# Side-chain swaps in a nanobody against UPF0235 protein EPO00_11490

The surface this nanobody covered in the models was a stretch of beta strands and neighbouring loops, where arginines sat among small hydrophobic side chains. It belonged to the UPF0235 protein EPO00_11490 from Chloroflexota, and the sequence used may be just one domain of that protein.

Target sequence: MSRPDDRARIPVRVTPRAGRDGIDGVVDGHLRVRVAVAPIDGAANAAVERLIGEALGIPPSSVATIRGARSRSKVIVIIGISPATITARWPGLVV

Starting nanobody (VHH): QVQLQESGGGLVQPGSSLRLSCAASGFTFSKSSMAWVRQAPGKGPEWVSSILDDPDDSWYATSVKGRFSISRDNPSKTLYLQMNSLRPEDSAVYYCARILEGYDDGTYDYRGQGTQVTVSS

Here is the predicted structure of the unmutated complex.
């Protein structure tokens, strides 16, 4: 059971794509997330946070980029979801 | 010119430990994310571990988690892999790699010849 103070850190690799934003699954222990190229750093981070929040059924405010704001390799923290729940949703993701 | 040089491999018995080193030059090591990738004969490359520019941000393949430890020393521009409880299936050439930030292709930038690890009784 997830607790309100649960937190998990996950590695995310962002890939540019023509087309729509999305989550492509897990490669090399990292969650692969496609975003359209955006003119500002905040838009890419916001898209990642929104996509993860939607996939987990939690608000985007519970998902934050804590490292790699200007990098394809990001660390994302997720509040209020247990590591076991995240691993069940994305098998192979290292939490 | 980017250079990566792996060392520390060898022939060991199961259950042994080894520490691999990777000397880096030609780029800003402290701002780069790094990985270890291994390749056994006749197999494709297998990701082993990654570490971001913050040494506390590290991850491991499930096959090595709990046995291997990645670390970095930014002043000496050196990446490490501590390998404990080695098994025959860990036998491979081990490469260090810079994790690429460009949008064009590939994840890993391999620049060295690798270091051979052989675990056999």
């Amino acid at each position: 059971m997830s607790r309100p103070d649960d937190r998990a850190r996950i590695p995310v690799r962002v890939t540019p794509r023509a087309g729509r934003d999305g989550i492509d699954g897990v490669v090399d222990g990292h969650l692969r997330v496609r975003v359209a190229v955006a003119p500002i750093d905040g838009a890419a981070n916001a898209a990642v946070e929104r996509l993860i929040g939607e996939a987990l059924g939690i608000p985007p405010s519970s998902v934050a980029t804590i490292r790699g704001a200007r990098s394809r390799s990001k660390v994302i923290v997720i509040i209020g979801i247990s590591p076991a729940t995240i691993t069940a949703r994305w098998p192979g993701l290292v939490v | 010119q980017v250079q990566l040089q792996e060392s520390g491999g060898g022939l060991v018995q199961p259950g042994s430990s080894l520490r691999l080193s990777c000397a880096a030059s030609g780029f800003t090591f402290s701002k780069s994310s790094m990985a270890w990738v291994r390749q056994a004969p006749g197999k494709g490359p297998e990701w082993v571990s990654s570490i971001l520019d913050d040494p506390d941000d590290s991850w491991y393949a499930t096959s090595v988690k709990g046995r291997f430890s990645i670390s970095r020393d930014n002043p000496s521009k050196t990446l490490y892999l501590q390998m404990n409880s080695l098994r025959p299936e860990d036998s491979a050439v081990y490469y260090c790699a810079r994790i690429l930030e460009g949008y064009d292709d590939g994840t890993y930038d391999y620049r060295g010849q690798g270091t051979q690890v052989t675990v056999s009784s």

Every structure and effect on binding here was computed, so treat them as presumably reasonable guesses and not as measurements. All swaps were in the binder, and each candidate was compared with the parent sequence, meaning the best design up to that point.

## 1. Y108F

The Y108F change in CDR3 was predicted to hurt binding. It kept the aromatic ring and removed the hydroxyl that lets tyrosine form hydrogen bonds. Neither the starting design nor this candidate could be placed reliably on the target, so no contact could explain the difference.

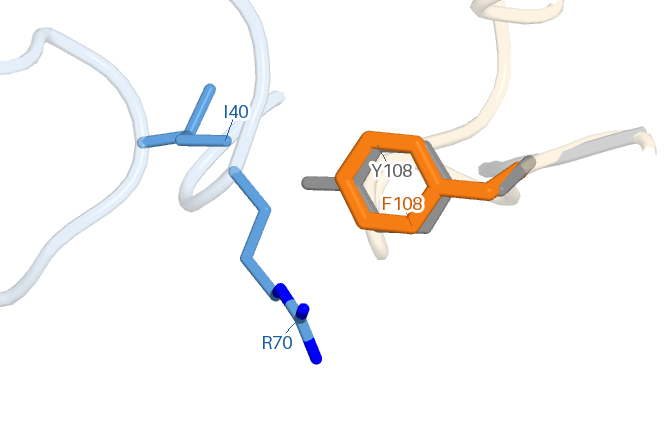
Y108F with the old binder laid onto the new pose, showing the old side chain in gray, the new one in orange and target I40 and R70 in blue. Only one of the repeated predictions is pictured each time, with dashes for its possible hydrogen bonds; the text goes by what most predictions agree on, which may be fewer bonds.

## 2. E101Y

Against the target, the E101Y variant performed worse than the parent sequence in the prediction. This CDR3 swap traded a negative charge for a bulky ring. Losing an acid might be costly against an arginine-rich surface, but with both poses uncertain that was only a guess.

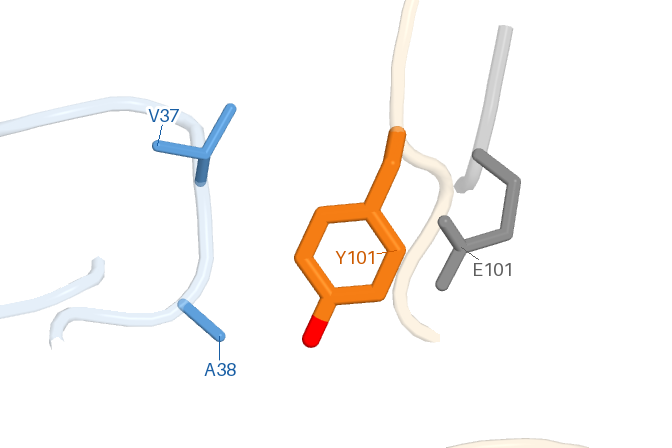
E101Y near target V37 and A38, with the old binder laid onto the new pose.

## 3. D54W

D54W weakened modelled binding. A short acid in CDR2 became the largest aromatic side chain, changing size and charge together. Again there was no trustworthy pose to interpret, and the starting design remained the parent sequence.

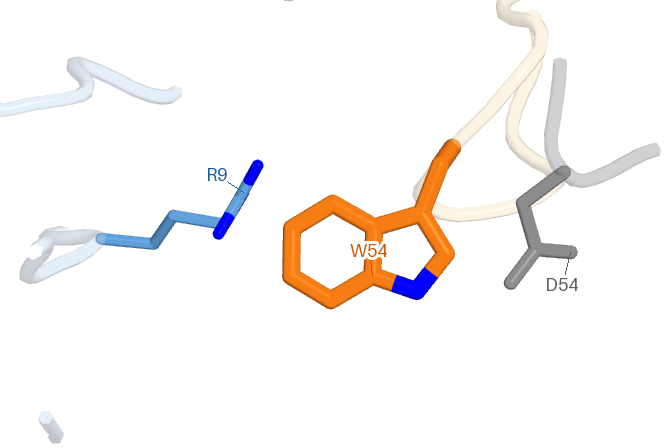
D54W near target R9, with the old binder superimposed on the new pose.

## 4. G106E

The predicted binding verdict on G106E was an improvement. With glutamate at this CDR3 position the binder took up a credible pose, although E106 itself only grazed target R13, too little to explain the gain. Replacing a flexible glycine may have restrained the loop, or the added charge may have suited the basic surface. G106E was carried forward.

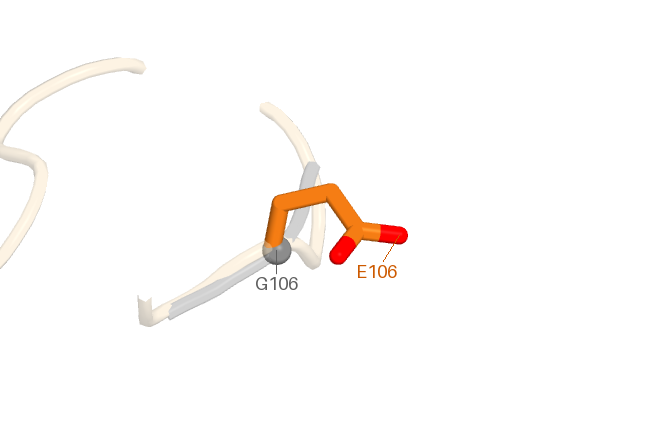
G106E, with no target residue close enough to be drawn.

## 5. Y103P

The Y103P change helped binding in the model. In CDR3, Y103 had rested against target P16 and P39, whereas the proline made only glancing contact with target R72.

The direct contacts therefore did not account for the gain. Proline restricts the backbone, so one possibility was that it favored a useful loop shape. Y103P joined the parent sequence.

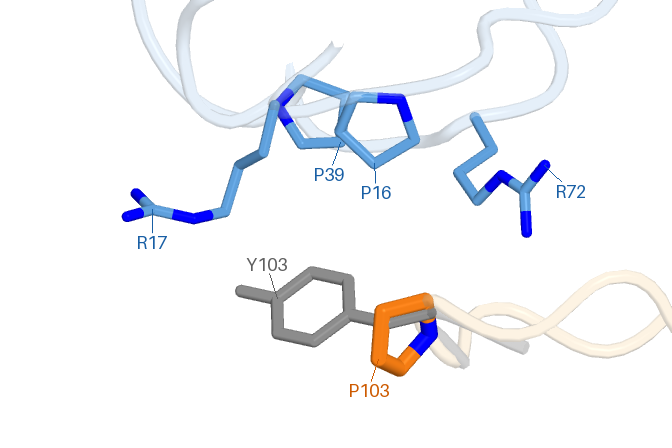
Y103P with target P16, R17, P39 and R72.

## 6. W59Y

The W59Y variant was predicted to perform far worse than the parent sequence. W59 in CDR2 had lain against a hydrophobic patch formed by target I10, P11, V75 and V94, and with tyrosine the binder no longer had a dependable pose. The smaller ring, tipped with a polar hydroxyl, probably could not cover that patch as the broad indole did.

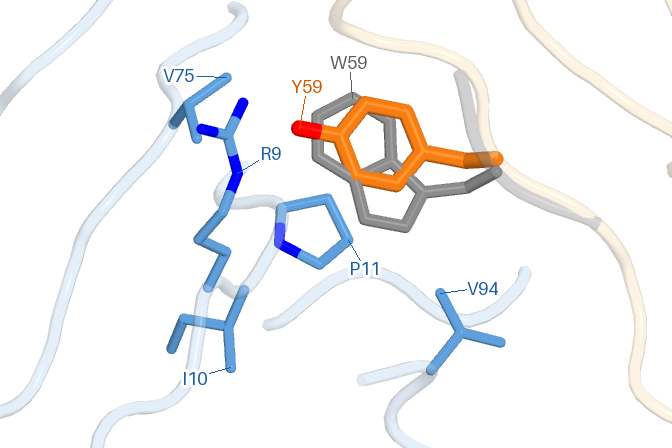
W59Y laid onto the earlier design's pose, with target R9, I10, P11, V75 and V94.

## 7. T107E

T107E weakened predicted binding. T107 in CDR3 had only brushed target R13, while glutamate packed against it and formed salt bridges with both R13 and target R32.

Elsewhere, though, binder framework residue W47 lost its packing against target H30, and binder K65 lost its hydrogen bond to the backbone of target V95. The longer side chain may have reached its partners at the cost of shifting the binder, which is why an attractive salt bridge should be judged along with the whole interface. T107 stayed.

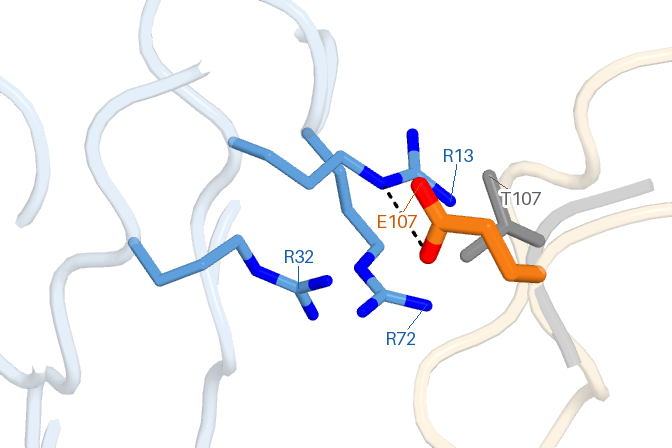
T107E with target R13, R32 and R72.

## 8. D57E

For D57E, the computed verdict was that binding worsened. D57 in CDR2 had formed salt bridges with target R9 and R67 and packed against R67 and V75. Glutamate kept the R9 bridge and the V75 contact but let go of R67. Since the charge was unchanged, the likely problem was that the extra methylene put the carboxylate in a poorer position for R67.

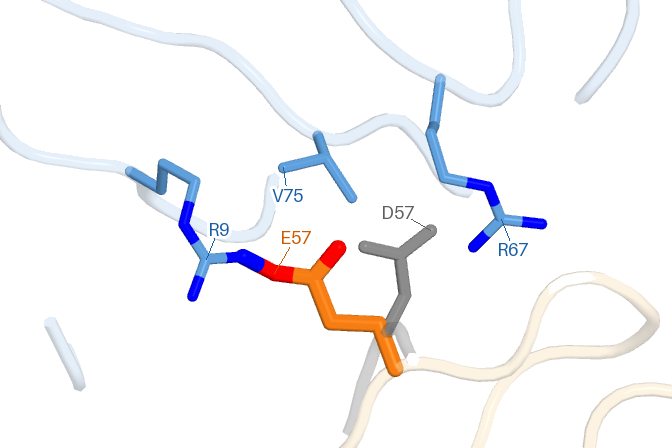
D57E with target R9, R67 and V75.

## 9. W59L

The W59L change badly hurt predicted binding. Where tryptophan had covered target I10, P11, V75 and V94, leucine left the binder without a reliable placement. Taken with W59Y, this suggested that neither hydrophobicity nor an aromatic ring was enough, and that the patch needed the size and shape of the indole.

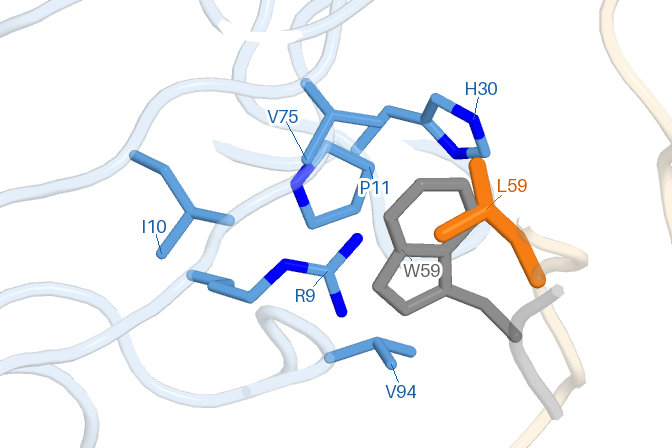
W59L with target R9, I10, P11, H30, V75 and V94.

## 10. D57Y and D104G

The candidate carrying D57Y and D104G performed better than the parent sequence in the model. Position 57 gave up its salt bridges, and the tyrosine instead packed across target R9, I66, R67 and V75. Arginine has a long aliphatic stem and a flat head, so a ring can be a good partner for it.

In CDR3, G104 kept the backbone hydrogen bond to target R72 that D104 had made. Nearby, binder D105 gained a salt bridge with target R17, and binder T107 settled against target R13. Neither swap was tested alone, so the credit could not be divided, and both were carried forward.

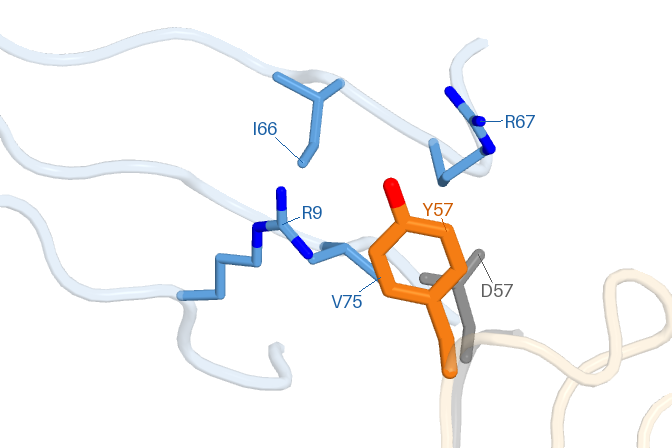
D57Y with target R9, I66, R67 and V75.

## 11. D54S

D54S had essentially no effect on predicted binding. The salt bridge from binder D54 to target R67 became a serine hydrogen bond, and binder D56 picked up a salt bridge to the same arginine. The neighbouring acid plausibly made up for the lost charge. With no clear gain, the parent sequence kept D54.

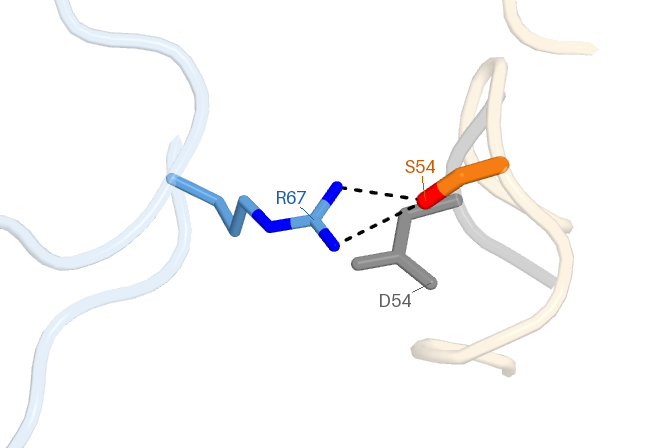
D54S beside target R67.

## 12. S50V

The modelled verdict on S50V was weaker binding. Serine and valine at this CDR2 position both made only marginal contact with target H30. However, binder W47 lost its packing on H30, and binder T107 lost its packing on target R13. The branched side chain may have nudged its neighbours enough to change how the binder sat.

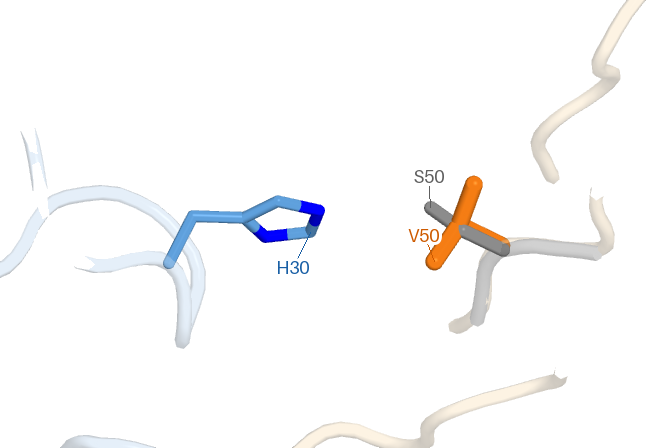
S50V beside target H30.

## 13. Y57F and G102R

Together, the Y57F and G102R changes were about neutral for predicted binding. Phenylalanine covered target R9, I66, R67 and V75 as tyrosine had, and R102 in CDR3 retained the glycine's backbone hydrogen bond to target R72.

This was consistent with the ring doing the work at position 57 and the backbone doing it at 102, although opposing effects could have cancelled. Neither swap was kept.

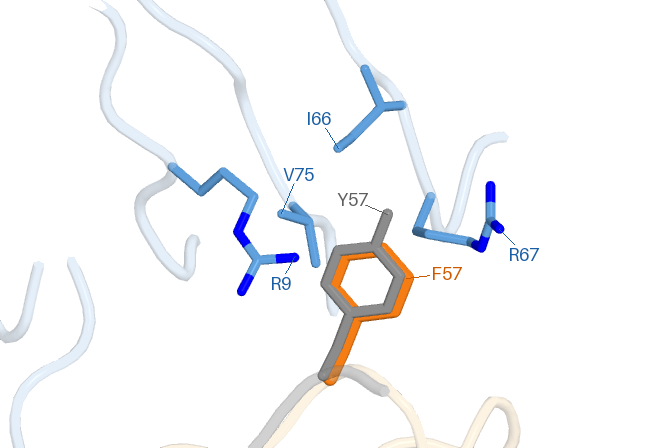
Y57F with target R9, I66, R67 and V75.

## 14. T107I

Against the target, the T107I variant was computed to perform worse than the parent sequence. By this stage T107 packed against target R13 and hydrogen-bonded to target R32. Isoleucine, which has no hydroxyl, only skimmed both.

Binder D53 gained a salt bridge to target R67 and binder D54 packed against that arginine, but binder W47 came away from target H30. As with T107E, a larger residue seemed to disturb the fit beyond its own site.

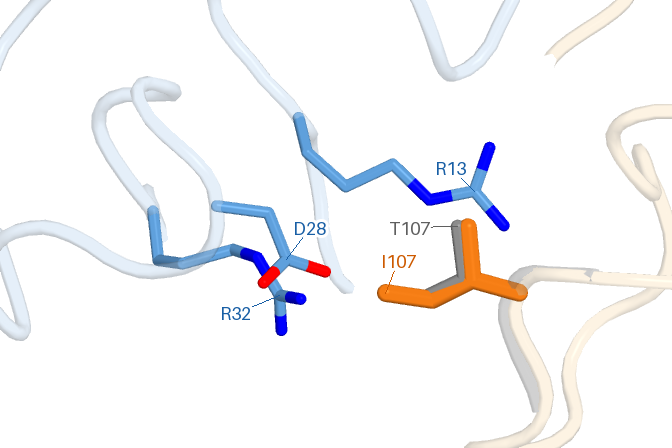
T107I with target R13, D28 and R32.

## 15. Y57F and D105G

Y57F with D105G sharply weakened predicted binding. In the parent sequence, Y57 had covered target R9, I66, R67 and V75, and D105 in CDR3 had paired with target R17. The candidate could not be placed with any confidence.

Because Y57F had been tolerated alongside G102R, suspicion fell on D105G, which removed an acid and put a second glycine next to G104. That remained an inference, since D105G was never tried alone.

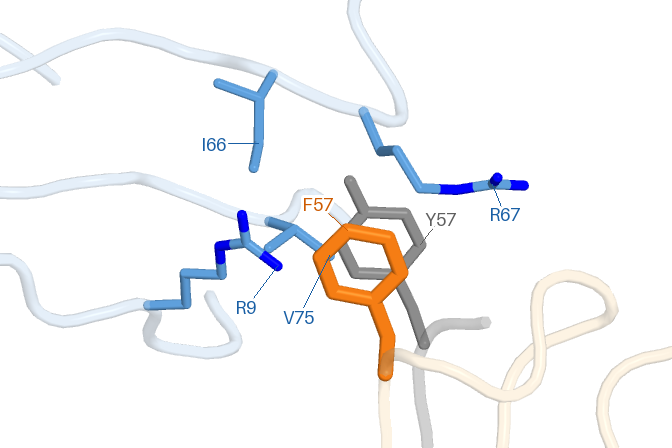
Y57F shown among target R9, I66, R67 and V75.

## 16. W59V and G102D

The verdict on W59V with G102D was that predicted binding worsened greatly. The parent's W59 had packed on target I10, P11, V75 and V94, and its G102 backbone had bonded to target R72, but the candidate had no convincing pose. A valine too small for the patch would fit the other results at position 59, though G102D may also have contributed.

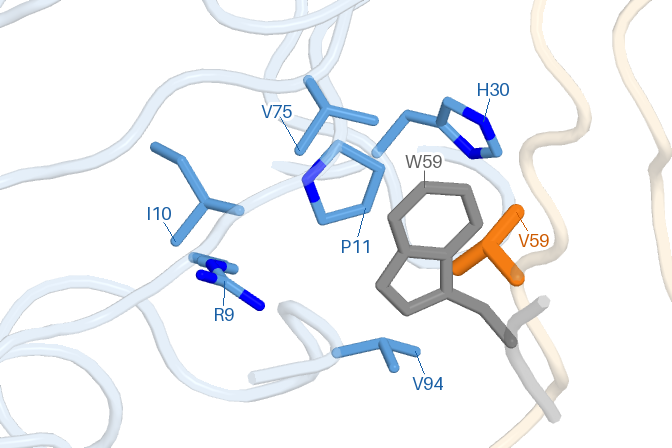
W59V with target R9, I10, P11, H30, V75 and V94.

## 17. Y57V and G104L

The Y57V and G104L changes together hurt binding in the model. Valine barely reached target R67 and V75 and lost the tyrosine's contacts with target R9 and I66. L104 preserved the backbone hydrogen bond to target R72, but binder T107 lost both its packing on target R13 and its hydrogen bond to target R32. Either swap could have been responsible, and neither was kept.

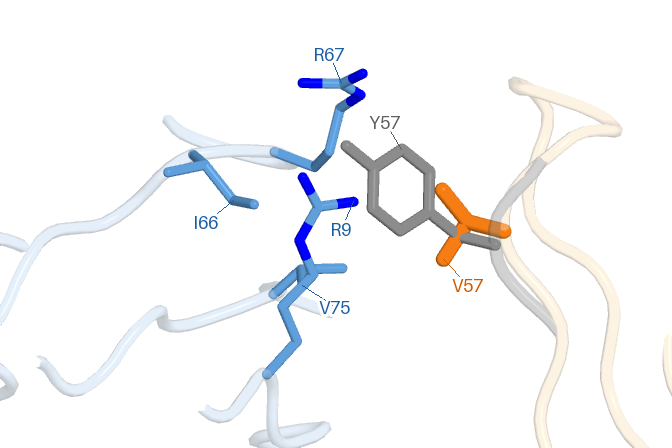
Y57V with target R9, I66, R67 and V75.

## The best design and what the target favored

The best design overall was candidate 10, which carried D57Y, Y103P, D104G and G106E. It was predicted to bind far better than the start, and its interface was modelled with confidence.

Final sequence: QVQLQESGGGLVQPGSSLRLSCAASGFTFSKSSMAWVRQAPGKGPEWVSSILDDPDYSWYATSVKGRFSISRDNPSKTLYLQMNSLRPEDSAVYYCARILEGPGDETYDYRGQGTQVTVSS

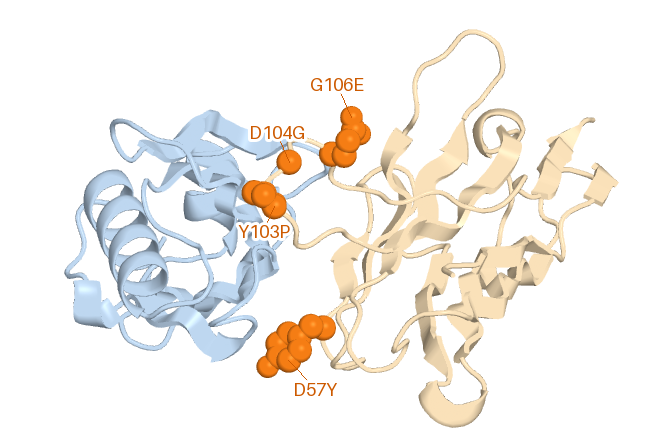
The whole final complex, with the target in pale blue, the binder in pale orange and the side chains that differ from the start as orange spheres.

In CDR2, the predictions favored broad aromatic side chains. The clearest preference was for tryptophan at 59, over target I10, P11, V75 and V94. Position 57 did best in designs with a ring, tyrosine or apparently phenylalanine, spanning target R9, I66, R67 and V75. At 54, either aspartate or serine served as a polar partner for target R67.

In CDR3, the predictions favored backbone hydrogen bonds and well-placed polar groups. The backbone of binder L100 bonded to target R13, and those of G102 and G104 to target R72. Binder E101 hydrogen-bonded to target S71 and the R72 backbone, D105 paired with target R17, the small T107 fitted against target R13 and R32, and Y108 hydrogen-bonded to target D28. Proline at 103 and glutamate at 106 were preferred despite little direct contact, perhaps for their effect on loop shape.

The framework took part too, with W47 against target D28, G29, H30 and V94, and K65 bonded to the backbone of target V95. The predictions argued against replacing W59, lengthening an acid at 57, or enlarging positions 50 and 107, even for new salt bridges. More tentatively, because those swaps came in pairs, they also disfavored shrinking the ring at 57 to valine and removing the acid at 105.